The target, a bacterial acylneuraminate cytidylyltransferase: MQVRMGSTRLPGKVLMPLGQTTLLGWIVQRIRDLPWTLVVATSDQSQDDPIADNCECMNVSCFRGSELDVLDRYYQCAVENGFSQIVRLTGDNPFPDKEVMRELISLHLAESADYSYCLGELPVGTGSEVISVEALETSWREGRATHHREHVNEYILEQPYRFQISKLEVNSAKYAPTLRLTIDTKEDYERIYRCVQNDTNVNIGTEALIERCSSSV

The starting minibinder, 91 residues long: MPLSEEELEKFFDNFDNFLEKFKKILEMGKQIRAAKKDKKKEKELAEELLEFLKEIKNTLGYFPFPLVVGNVIFIKQFVDGGWVVTKKYRQ

The site spanned three parts of the target: a largely hydrophobic stretch including M5, L10, M16 and P17, a helical face bearing K186, Y189, E190, Y193 and R194, and an acidic patch around D49, D53 and E56. The binder's first helix laid L8, F12, F15, F18, L19, F22 and L26 across the first two, while its R33, V68 and R90 met the third. All structures and binding changes described here were computed, and none was measured experimentally.

The first candidate, Y62F, was predicted to be neutral. This binder loop residue only grazed target P17 and Y193, with or without its hydroxyl, which suggested that the hydroxyl did little. The starting design remained the incumbent, the best so far and the parent of the next candidate.

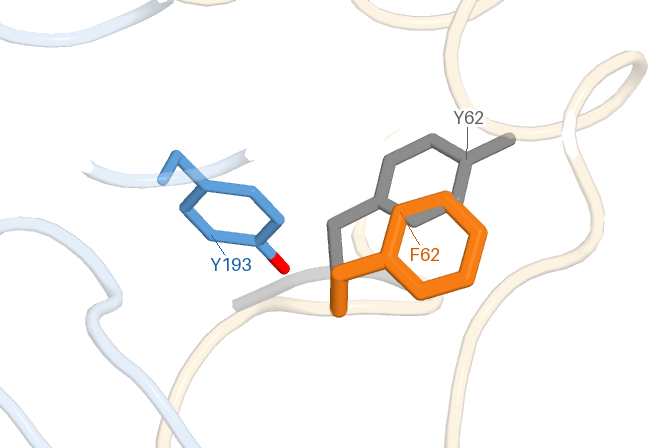
Binder Y62F near target Y193, with the old side chain gray, the new one orange and the target blue. In every panel, a dashed line is a polar contact in that particular model; only those that persist from model to model count as bonds in the text.

F12Y, in the first helix, came out behind in the prediction. The phenylalanine had nestled among target Y189, E190, Y193 and R194, whereas tyrosine kept only the last two. Binder F11 and F15 picked up Y189 and E190, apparently without compensating. The added hydroxyl may have kept the ring from sitting as before.

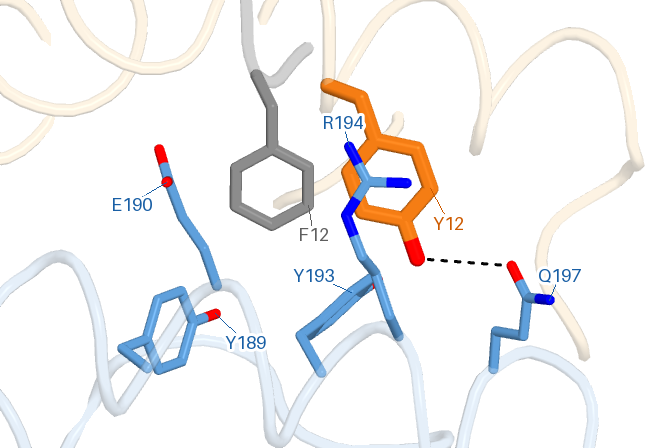
F12Y among target Y189, E190, Y193, R194 and Q197.

P2H, F12K and Y62F together underperformed in silico. H2 let go of target N198 and K12 merely brushed E190, although F62 now rested against Y193. Binder L8 also lost target Y193, and F15 lost M16. Trading a well-packed ring for a flexible, charged chain was the likeliest cause, but it was not tested alone.

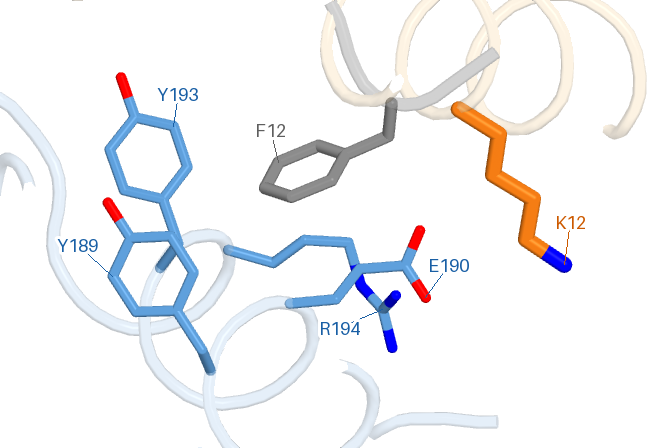
F12K beside target Y189, E190, Y193 and R194.

P2N, in the binder's N-terminal loop, left the prediction essentially unchanged. Proline had leaned on target N198 and asparagine found no lasting partner, so that contact looked dispensable.

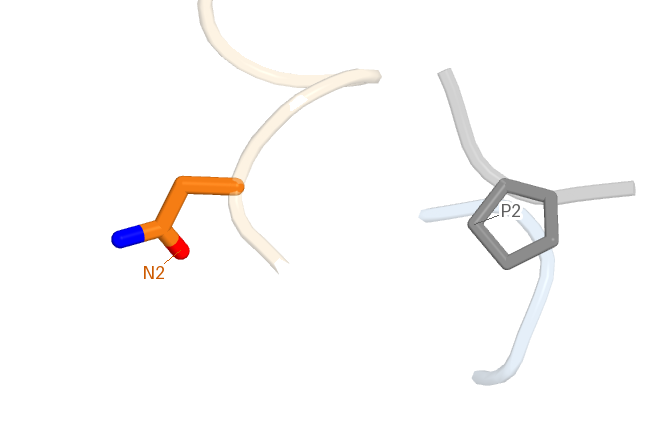
P2N, with the old binder laid onto the new pose and no target residue close enough to draw.

E9D, in the first helix, was computed to be favorable. The glutamate had made no stable contact, but the aspartate, one methylene shorter, formed a salt bridge with target R194, and binder E5 joined in. Better pairing with that arginine plausibly explained the gain, and this candidate became the incumbent.

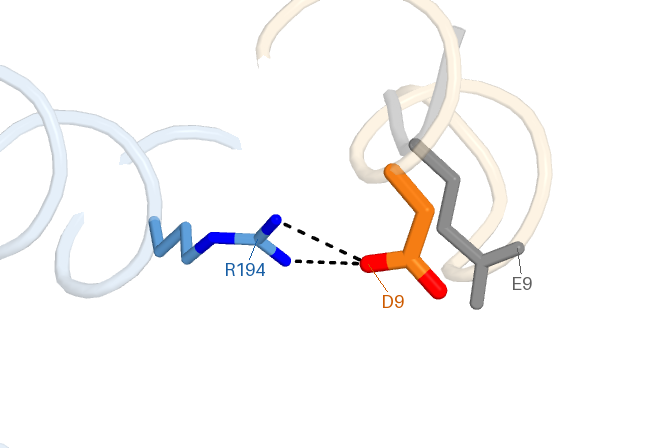
E9D next to target R194.

The first-helix mutations F12L, F15Q and F22I were predicted to be strongly deleterious. The three rings had covered the target from G12, L15 and M16 across to the Y189 helix. Without them the binder could not be placed reliably, so there were no new contacts to interpret. Lost aromatic surface was a reasonable explanation, though the blame could not be apportioned.

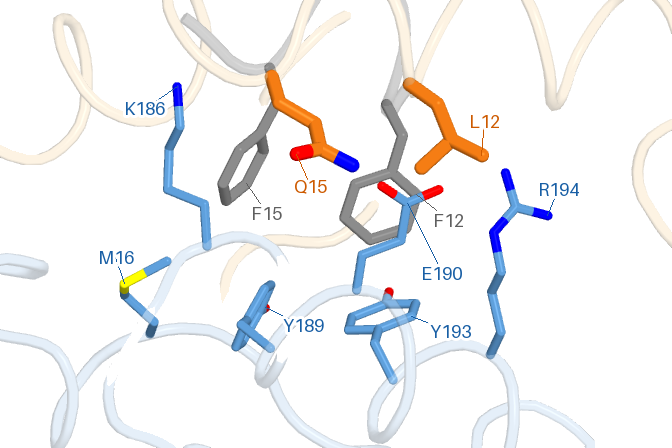
F12L and F15Q laid onto the earlier design's pose, with target M16, K186, Y189, E190, Y193 and R194.

F15M on its own came out far behind in the prediction. Phenylalanine had joined two parts of the site, touching target M16 on one side and K186 and Y189 on the other. Methionine retained only Y189. Hydrophobicity alone seemed insufficient here, probably because a thin, flexible chain could not fill the space of a broad ring.

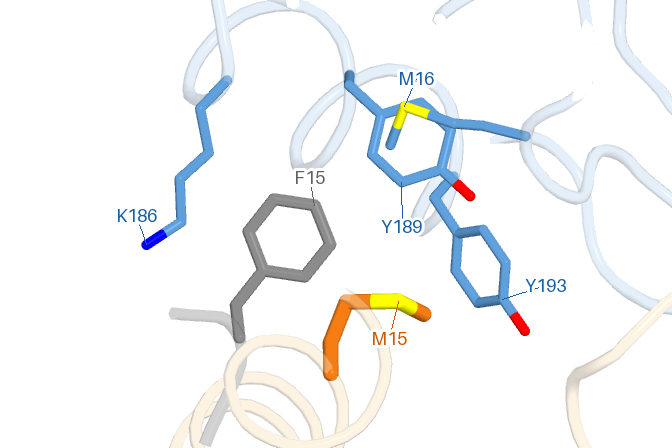
F15M with target M16, K186, Y189 and Y193.

A candidate combining P2N, L3Q and the reversion D9E ran level with the incumbent in silico. N2 made only glancing contacts, while Q3 exchanged a backbone hydrogen bond to target Q197 for packing and a hydrogen bond with Y193, which binder F11 also reached. E5 lost its salt bridge to target R194, but E9 kept one, so glutamate could serve in this setting. The incumbent retained D9.

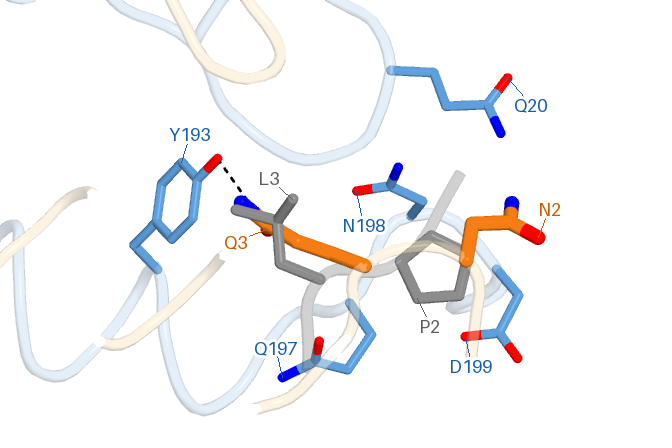
L3Q and P2N near target Q20, Y193, Q197, N198 and D199.

F12I was computed to be unfavorable. Isoleucine held on to target E190 but gave up Y189, Y193 and R194. Binder F11 gained Y193, while the E5 salt bridge disappeared. The shorter, branched side chain presumably could not span this helical face as phenylalanine had.

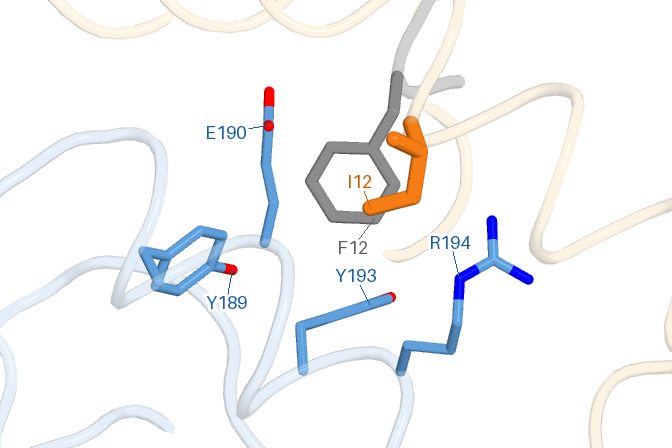
F12I against target Y189, E190, Y193 and R194.

L8T, L19M and G61P jointly outperformed the incumbent in silico. In the first helix, T8 stayed against target Y193 and R194 but lost Q197, and M19 kept M16 but lost L10 and K186. Loop position 61 had no stable contact before or after. Binder F11 settled against target Y189 and Y193, yet F12 lost R194, and the salt bridges from E5 and D16 vanished. The contacts therefore did not readily explain the gain. Proline may have stiffened the loop, but no mutation was isolated, and all three were carried forward.

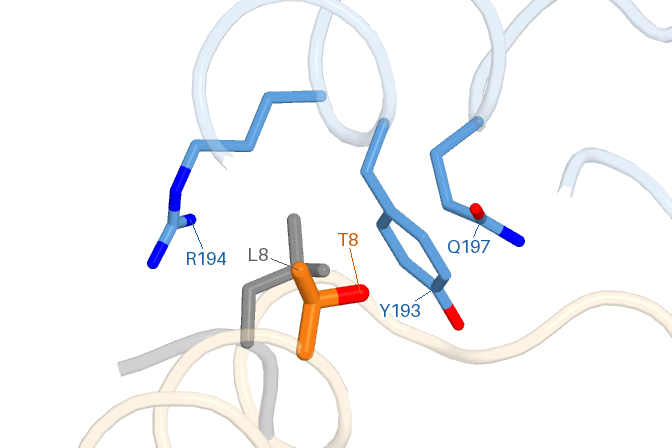
L8T beside target Y193, R194 and Q197.

K30A made no appreciable difference to the prediction. This first-helix lysine had only skimmed target S46, and alanine made no steady contact, as suited a position on the rim of the interface.

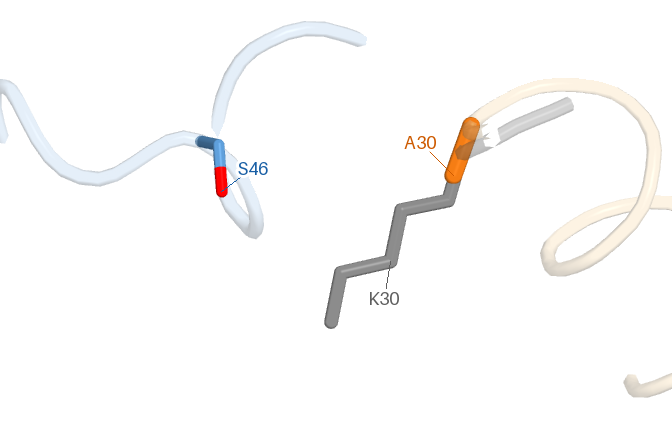
K30A near target S46.

The combination of L3F, D9M and F22S was predicted to be neutral. Position 3 stayed peripheral, M9 gave up the salt bridge to target R194, and S22 lost the ring's packing against G12, L15 and M16. Binder E5 took over R194 and R90 added packing with target E56, which may have compensated. Even so, the contacts did not fully explain why so large a side chain could be spared.

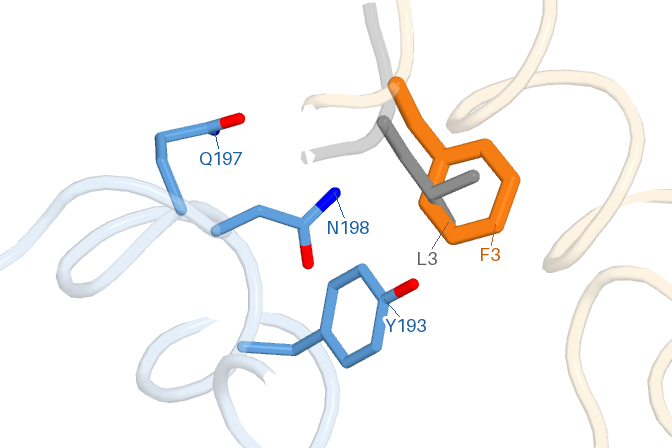
L3F with target Y193, Q197 and N198.

Y62E, V84T and R90K also tied with the incumbent in the prediction. E62 remained at the fringe, and position 84, in the third strand, had no stable target contact in either form. Lysine at loop position 90 preserved the salt bridge to target E56, suggesting that either positive side chain would do. Binder K23 newly touched target P11.

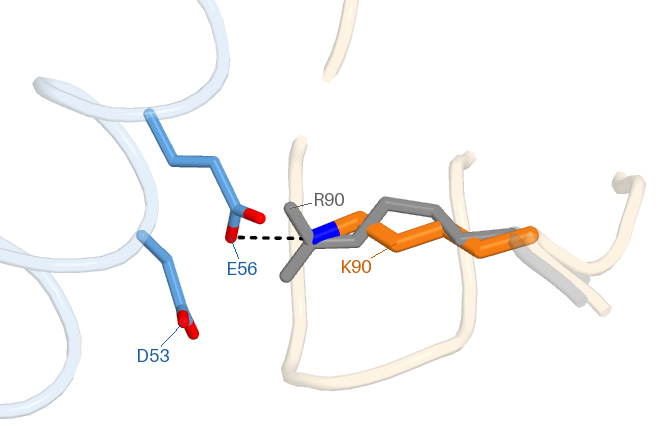
R90K facing target D53 and E56.

For F22Y, N58V and V68I, the computed effect was negligible. Y22 still lay against target G12 and M16, losing L15 but hydrogen bonding to the G12 backbone. I68, in the first strand, covered D53 and C57 as valine had, and loop position 58 remained unengaged. Added contacts from binder P2 to target N198 and from K23 to P11 brought no net advantage, and the incumbent stood.

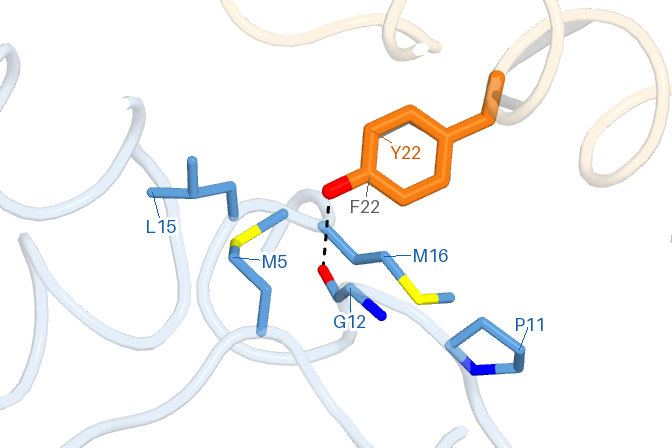
F22Y among target M5, P11, G12, L15 and M16.

L26Y, R33W and R90K underperformed by a wide margin in silico. Y26 kept target M5 and added P50 and Q47, including a hydrogen bond to the Q47 backbone. W33 retained packing with D49 and P50 and lay against D53, but replaced the salt bridge to it with a hydrogen bond. K90 still paired with E56 and had been tolerated earlier, so suspicion fell on the two first-helix mutations. Lost charge beside an acidic patch, excess bulk, or both could have outweighed the new contacts.

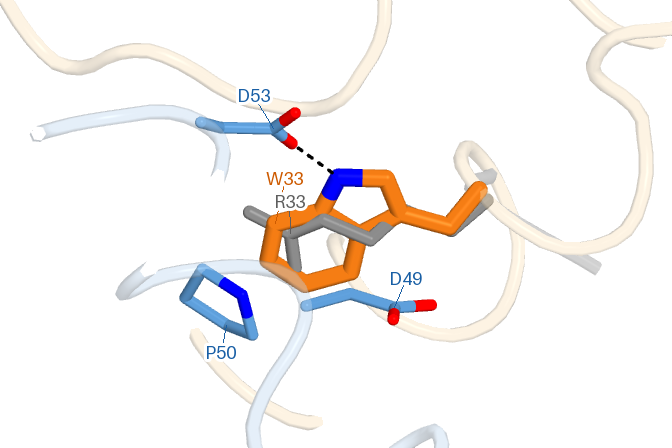
R33W with target D49, P50 and D53.

F11S, F12R and V68H were computed to be highly unfavorable. The two phenylalanines had shared target Y189 and Y193, and the valine had sat against D53 and C57. With all three made polar, no trustworthy binding pose emerged. Removing hydrophobic packing at both ends of the site probably contributed, though the individual effects could not be separated.

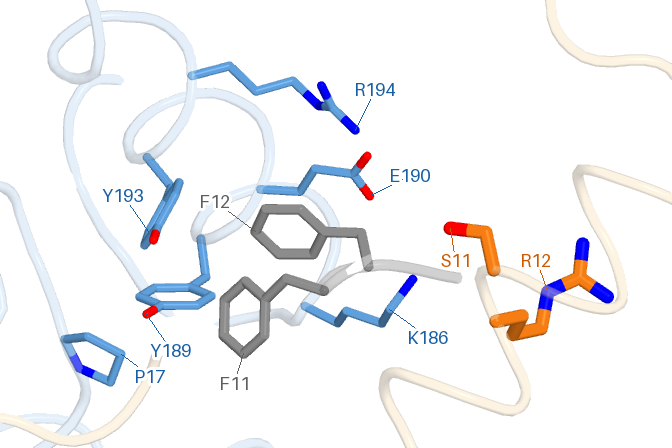
F12R and F11S laid onto the earlier design's pose, with target P17, K186, Y189, E190, Y193 and R194.

The best design overall carried L8T, E9D, L19M and G61P. It came out far ahead of the start in the prediction, and its interface was modelled with confidence.

Its sequence: MPLSEEETDKFFDNFDNFMEKFKKILEMGKQIRAAKKDKKKEKELAEELLEFLKEIKNTLPYFPFPLVVGNVIFIKQFVDGGWVVTKKYRQ

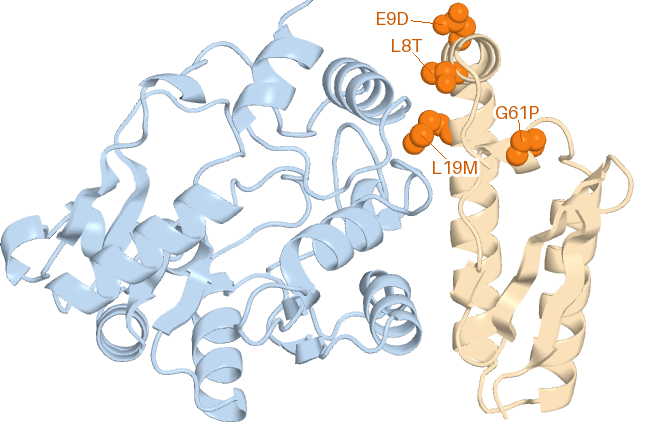
The final complex, with the target pale blue, the binder pale orange and the side chains that differ from the start as orange spheres.

Against this target, the predictions favored a binder helix presenting phenylalanine at positions 12 and 15, the first against target Y189, E190 and Y193 and the second linking L10 and M16 to K186 and Y189. Binder F11, F18, M19, F22 and L26 extended that hydrophobic face, although F22 was replaceable in some combinations. Around it, the predictions favored complementary charges: an acidic residue at position 9 or 5 for target R194, arginine or lysine at 90 for E56, and probably arginine at 33 for D53. Valine or isoleucine suited position 68, while 2, 30 and 62 were permissive. The predictions argued against tyrosine or isoleucine at 12 and methionine at 15 and, on the evidence of combined mutations only, against polar residues at 11, 12, 15 and 68 or bulky aromatics at 26 and 33.